Student: The target is a RidA family protein from Enterobacteriaceae. What is its binding site like?

Tutor: It is a mostly helical surface that mixes charged, polar and hydrophobic side chains. All structures and effects here are model predictions, untested by experiment.

Student: Here is the target sequence: MTREVLPAPLPDPAQPFSWITRGAGLLFTGHGPVRADGTLETGSSEKQIALTLSNLRDTLQAAGSNCDRVLQMTVWLCRVEDVPLLDRLYRQFFSAPWPNRATVIVERLVADGMNIEIAATALAGEQ

And here is the starting minibinder, of 91 residues: GLVEKLKKAETVDEYVDIVFDALVDENLSEEEKKEIAQEFYDFFNSEEGGKIVKKYKGYEKEADALFLAVASYNKDLDLEEMTETYKEIVK

Each step alters the incumbent, the best design so far. What does the swap A65V in binder helix 5 do?

Tutor: It is expected to enhance affinity greatly, and the variant becomes the incumbent. Alanine rests against target Ala50, while valine also reaches target Leu51. Its extra methyl groups probably fill spare room on this nonpolar patch. Some contacts elsewhere shift too, with binder Ser72 gaining a side-chain hydrogen bond to target Arg88.

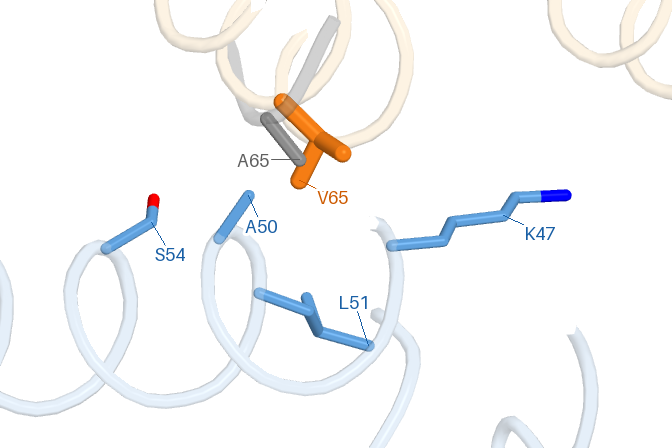
A65V near target Ala50 and Leu51, with the old side chain gray, the new one orange and target residues blue. Dashes in these pictures mark polar contacts in a single prediction; the description keeps to bonds found in a majority of the models.

Student: What about F20Y with V24E, in helix 2?

Tutor: Predicted affinity is about the same, so the incumbent stays. Tyrosine lies against target Glu46 and Lys47, as phenylalanine does. The new glutamate hydrogen-bonds to target Ser44 but sits near the negative Glu46, so benefit and cost may cancel.

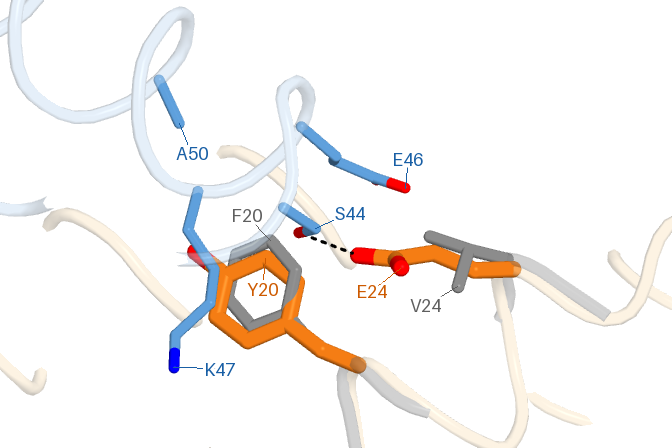
F20Y and V24E beside target Ser44, Glu46 and Lys47.

Student: And V16T in helix 2 with S72Q in helix 5?

Tutor: That pair is predicted to bind much more weakly. Threonine turns a glancing contact with target Lys47 into a hydrogen bond. Glutamine bonds to target Gln92, giving up serine's bond to target Arg88. Position 72 may suit a small side chain, though neither swap is isolated.

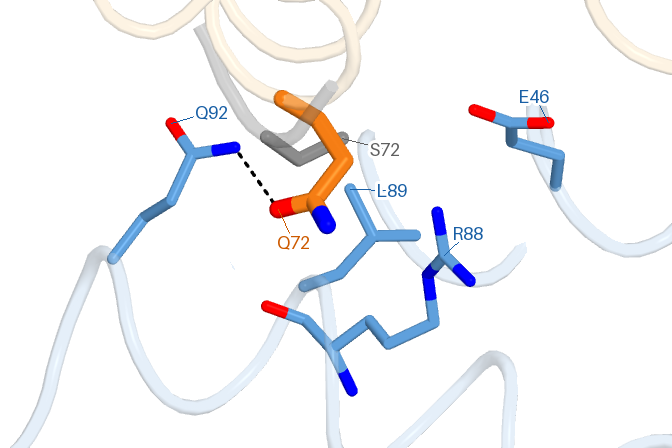
S72Q with target Arg88, Leu89 and Gln92.

Student: How does F20Y fare with L68M, in helix 5?

Tutor: Together they are expected to reduce affinity sharply. Methionine keeps leucine's contacts with target Ala50, Gln92 and Phe93 and adds Ser54, while binder Ser72 loses its bond to target Arg88. Tyrosine again preserves the ring's contacts, so suspicion falls on the more flexible methionine, without proof.

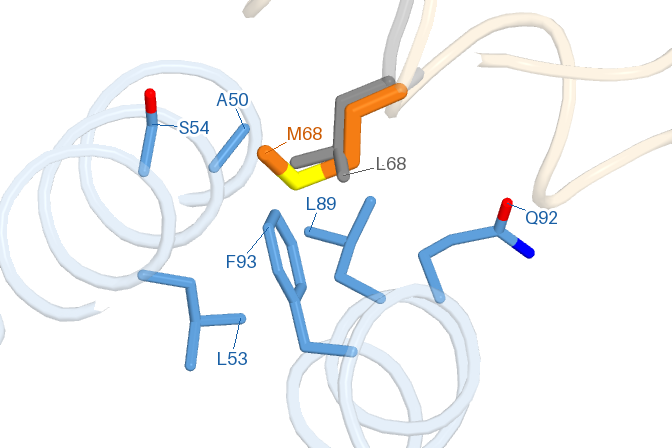
L68M among target Ala50, Ser54, Gln92 and Phe93.

Student: What happens with D17Q in helix 2 and Y73E in helix 5?

Tutor: Much weaker binding is predicted, with no reliable placement of the binder. In the incumbent, binder Asp17 forms a salt bridge with target Lys47, and binder Tyr73 lies against and hydrogen-bonds to target Glu46 and Arg88. Removing either the charge or the ring could be responsible.

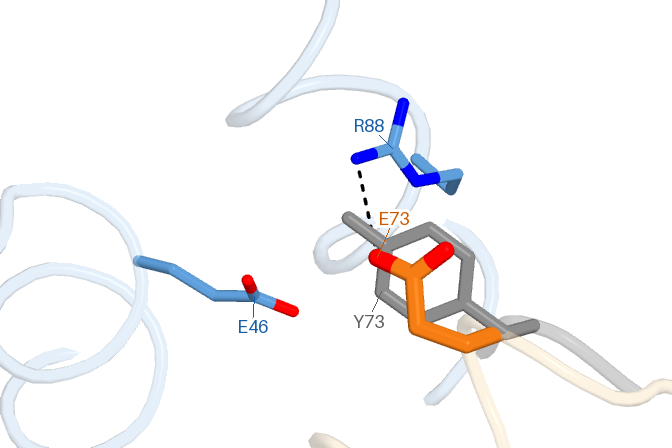
Y73E with target Glu46 and Arg88.

Student: And D17W with V65M?

Tutor: These swaps are expected to reduce affinity greatly, and the bound arrangement is uncertain. Tryptophan cannot form the salt bridge to target Lys47, and methionine may be too long for valine's place against target Ala50 and Leu51.

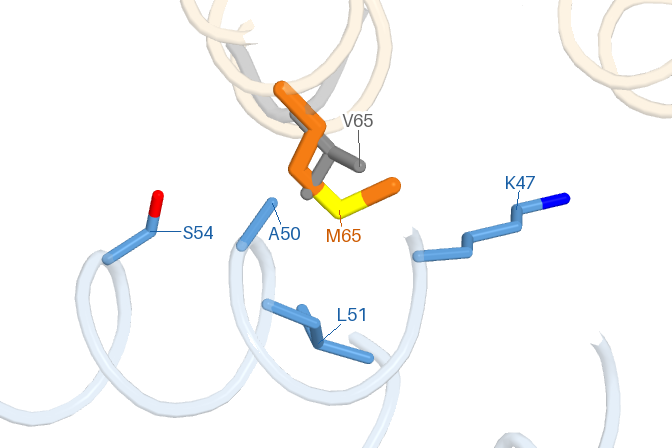
V65M near target Ala50 and Leu51.

Student: What about D17R with D64Q, in helix 5?

Tutor: The variant is predicted to bind far more weakly, and its contacts cannot be trusted. Arginine would put a positive charge near target Lys47. Binder Asp64 hydrogen-bonds to target Ser54 and pairs with target Arg57, and glutamine lacks the charge for that pairing. Lost charge complementarity is a plausible cause.

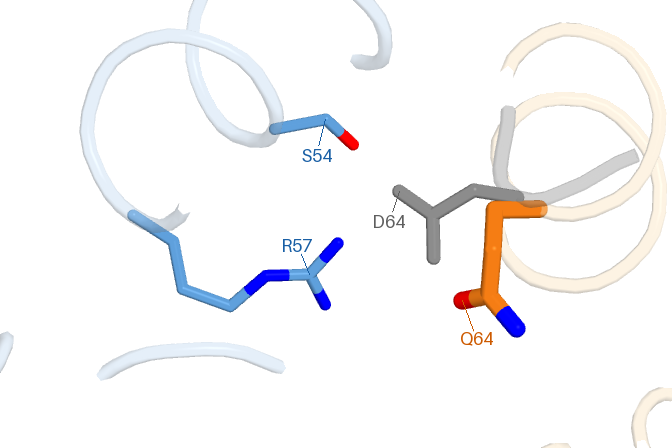
D64Q beside target Ser54 and Arg57.

Student: The next step combines L68F and A69V, neighbors in helix 5. What follows?

Tutor: It is expected to reduce affinity. Phenylalanine adds contacts with target Leu53 and Leu89, and valine meets target Glu46, whereas alanine only grazes Leu89. However, binder Ser72 and Tyr73 lose side-chain hydrogen bonds to target Arg88, with Ser72 forming a backbone bond instead. The added bulk may displace these neighbors.

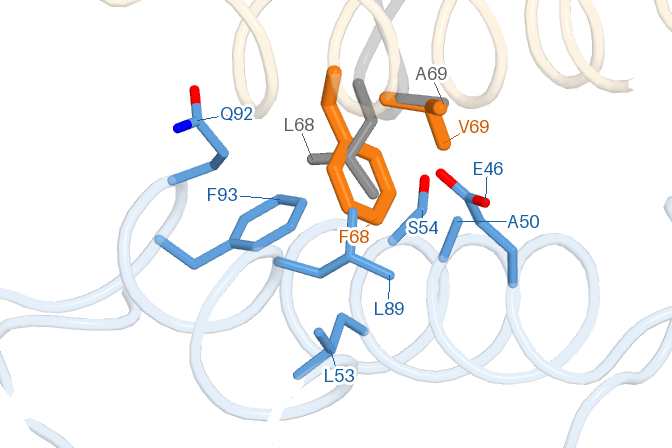
L68F and A69V among target Glu46, Leu53, Leu89 and Phe93.

Student: How about V24K with S72H?

Tutor: This design is predicted to bind much more weakly, and no dependable complex emerges. Lysine might seem a match for target Glu46, but histidine may crowd the spot where serine meets target Arg88 and Gln92. Their effects cannot be separated.

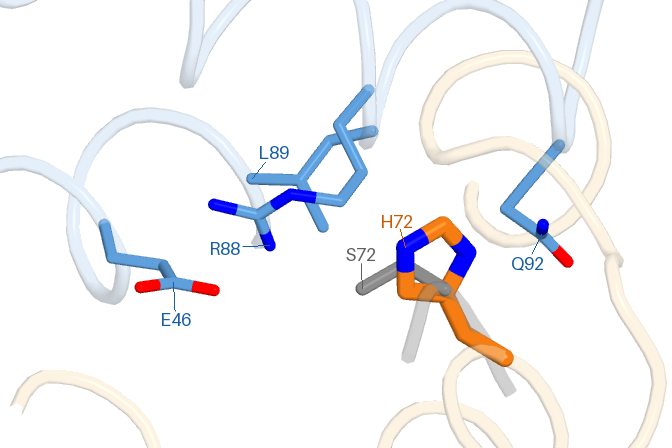
S72H laid onto the earlier design's pose, near target Arg88 and Gln92.

Student: What does Y73D do alone?

Tutor: It is expected to reduce affinity severely, leaving the binder's position unresolved. This time the loss traces to one swap. Aspartate probably cannot span target Glu46 and Arg88 as tyrosine's ring and hydroxyl do, and its charge may repel Glu46. The same reasoning fits Y73E.

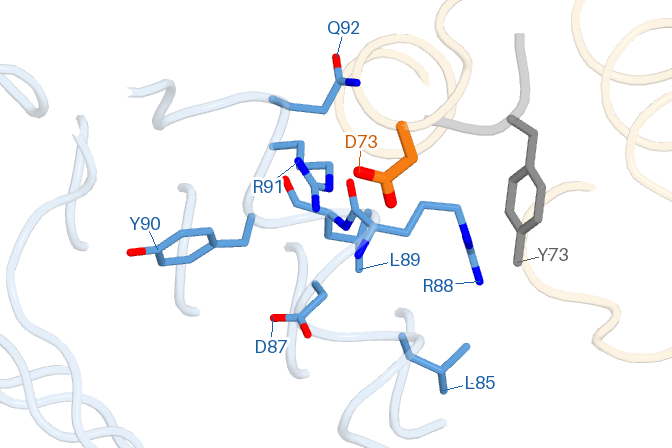
Y73D laid onto the earlier design's pose, near target Arg88, Leu89 and Gln92.

Student: And Q38K in helix 3 with D64E?

Tutor: Weaker binding is predicted. Binder position 38 has no lasting target contact in either form, and glutamate keeps aspartate's links to target Ser54 and Arg57. Binder Ser72 loses its bond to target Arg88 and its contact with Gln92, so the longer acid might nudge the helix, but the local contacts offer no explanation.

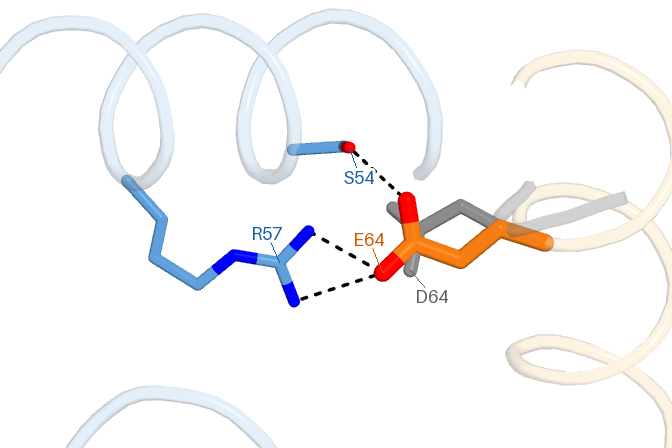
D64E with target Ser54 and Arg57.

Student: What comes of V24A with K61R, in helix 5?

Tutor: The pair is expected to reduce affinity greatly. Alanine hardly reaches target Glu46. Arginine keeps lysine's hydrogen bond to target Asn55 and salt bridge to Asp58, but loses its contact with Leu51 and bond to Ser54. Both swaps appear to loosen the fit.

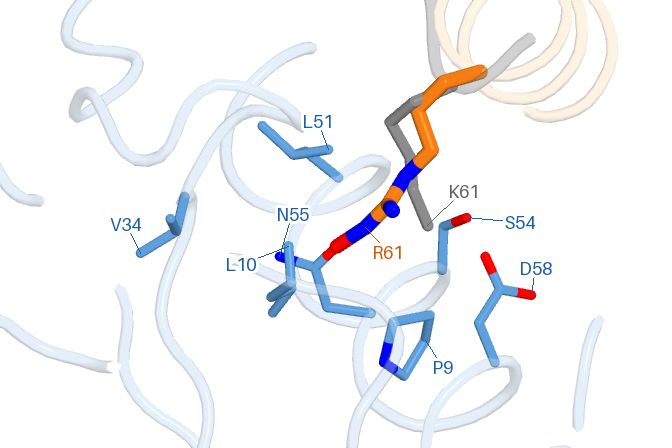
K61R among target Leu51, Ser54, Asn55 and Asp58.

Student: And L68E by itself?

Tutor: It is predicted to bind more weakly. Glutamate gains a salt bridge to target Arg57 and still meets Phe93, but abandons Ala50 and Gln92. Binder Ser72 also loses its bond to target Arg88. The new charge pair apparently does not repay the loss of leucine's nonpolar fit.

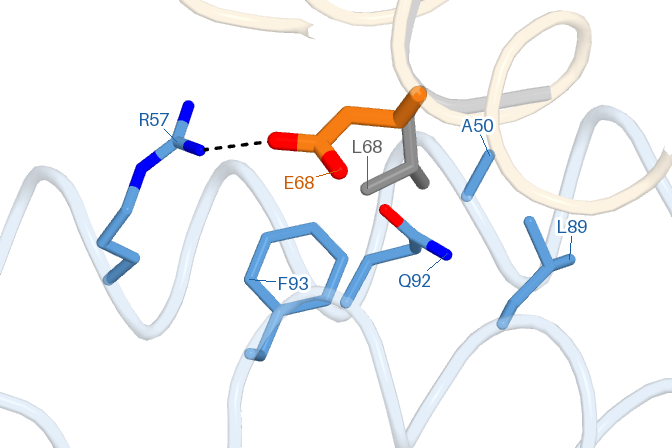
L68E near target Ala50, Arg57, Gln92 and Phe93.

Student: What about D17A with L79E, in helix 6?

Tutor: This step is expected to reduce affinity sharply. Glutamate forms a salt bridge with target Arg57, which leucine only brushes, while alanine loses the bridge to target Lys47. Every variant so far lacking binder Asp17 fares badly, suggesting that its bridge matters more.

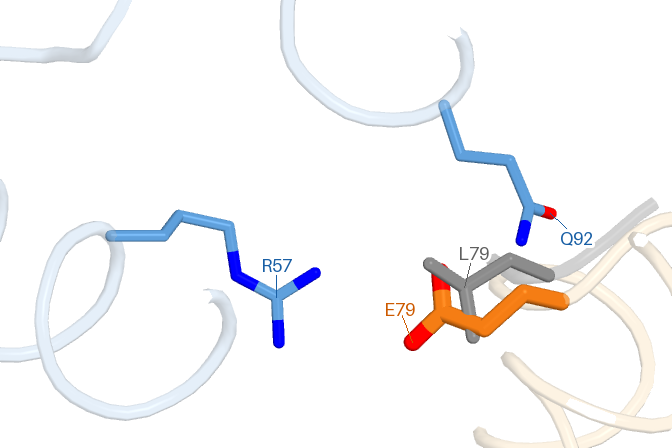
L79E beside target Arg57 and Gln92.

Student: How does V24E do with A69S?

Tutor: The variant is predicted to bind more tightly and becomes the incumbent. Glutamate keeps valine's contact with target Glu46 and adds a hydrogen bond to target Ser44. Serine, little larger than alanine, adds one to Glu46. Together these bonds seem to outweigh the repulsion between the glutamates.

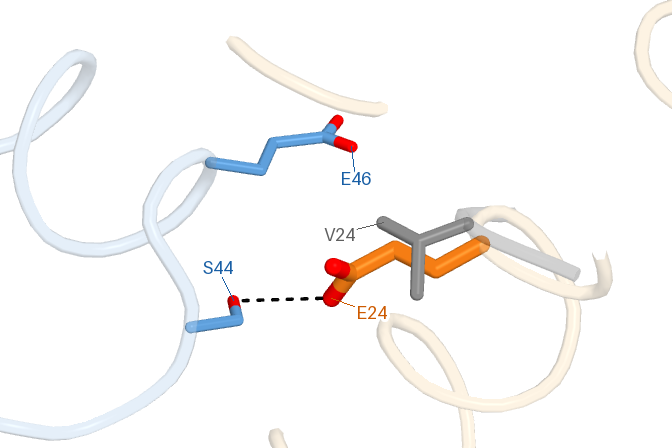
V24E with target Ser44 and Glu46.

Student: From there, what do D17V and F20Y do?

Tutor: They are expected to reduce affinity greatly. Tyrosine retains the contacts with target Glu46 and Lys47, but valine has no stable partner in place of aspartate's salt bridge. Since F20Y is tolerated in its earlier pairing with V24E, the missing bridge is the likelier cause.

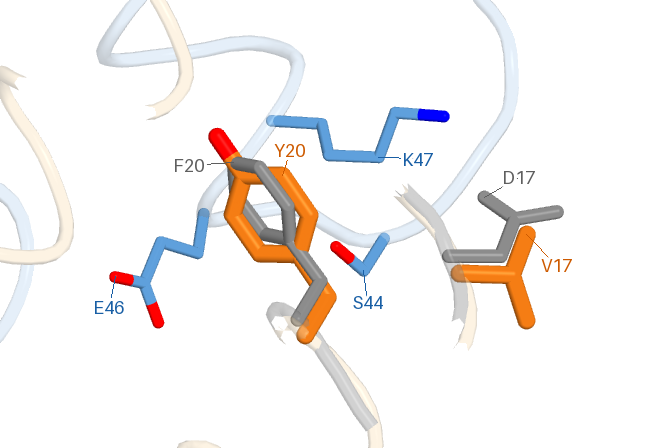
F20Y and D17V near target Glu46 and Lys47.

Student: And N45L in helix 3 with A63M in helix 5?

Tutor: Tighter binding is predicted, and both swaps join the incumbent. Neither position holds a contact with the target before or after, so the interface does not explain the gain. These hydrophobic residues might stabilize the binder's own fold, but that is conjecture.

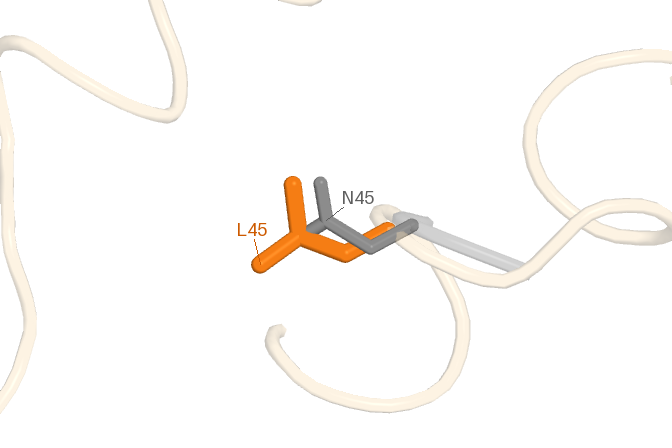
N45L, with no target residue close enough to be drawn.

Student: What happens with L68Y and S72E?

Tutor: The design is predicted to bind far more weakly, without a credible docked arrangement. Tyrosine may be too bulky for leucine's place against target Gln92 and Phe93. Glutamate could in principle pair with target Arg88, but like glutamine and histidine it is larger than the serine it replaces.

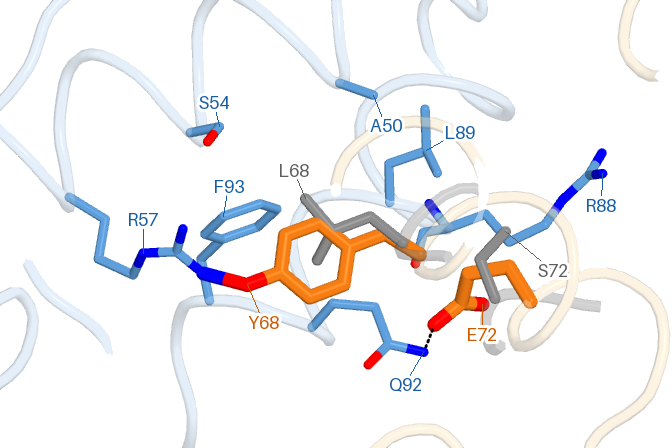
L68Y and S72E among target Arg88, Leu89, Gln92 and Phe93.

Student: What if S69A restores the original alanine?

Tutor: Affinity is expected to stay about level, so the incumbent keeps serine. The hydrogen bond to target Glu46 disappears, while binder Leu68 gains contacts with target Ala50 and Leu89, and binder Leu79 with target Phe93. These may compensate, or V24E may supply most of the earlier gain.

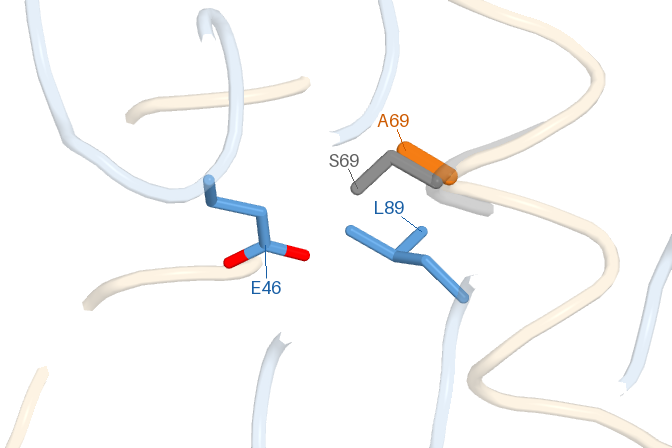
S69A near target Glu46 and Leu89.

Student: Which design is best overall?

Tutor: The incumbent carrying V24E, N45L, A63M, A65V and A69S, which is predicted to bind much more tightly than the start. Its sequence is: GLVEKLKKAETVDEYVDIVFDALEDENLSEEEKKEIAQEFYDFFLSEEGGKIVKKYKGYEKEMDVLFLSVASYNKDLDLEEMTETYKEIVK

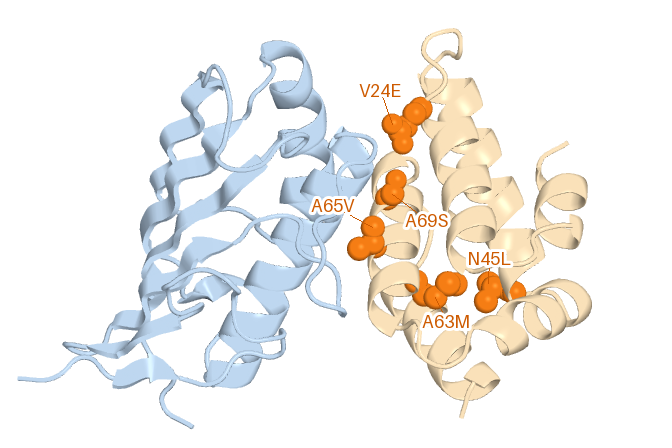
The final complex, with the target pale blue, the binder pale orange and side chains that differ from the start as orange spheres.

Student: So what does this target want from a binder?

Tutor: The predictions favor an interface carried by binder helices 2 and 5. Single swaps give the clearest evidence: valine at 65 against target Ala50 and Leu51, tyrosine at 73 spanning target Glu46 and Arg88, and leucine at 68 beside target Gln92 and Phe93.

Paired swaps suggest keeping matched charges around that core: binder Asp17 for target Lys47, binder Lys61 for target Asp58, and binder Asp64 for target Arg57. The favored binder also has a small serine at 72 beside target Arg88, an aromatic ring at 20, glutamate at 24 reaching target Ser44, and serine or alanine at 69.

The predictions argue against acids at binder positions 68 and 73, extra bulk at 68 and 72, and removing the charge at 17. A new salt bridge or hydrogen bond does not ensure a predicted gain when an existing fit is given up for it.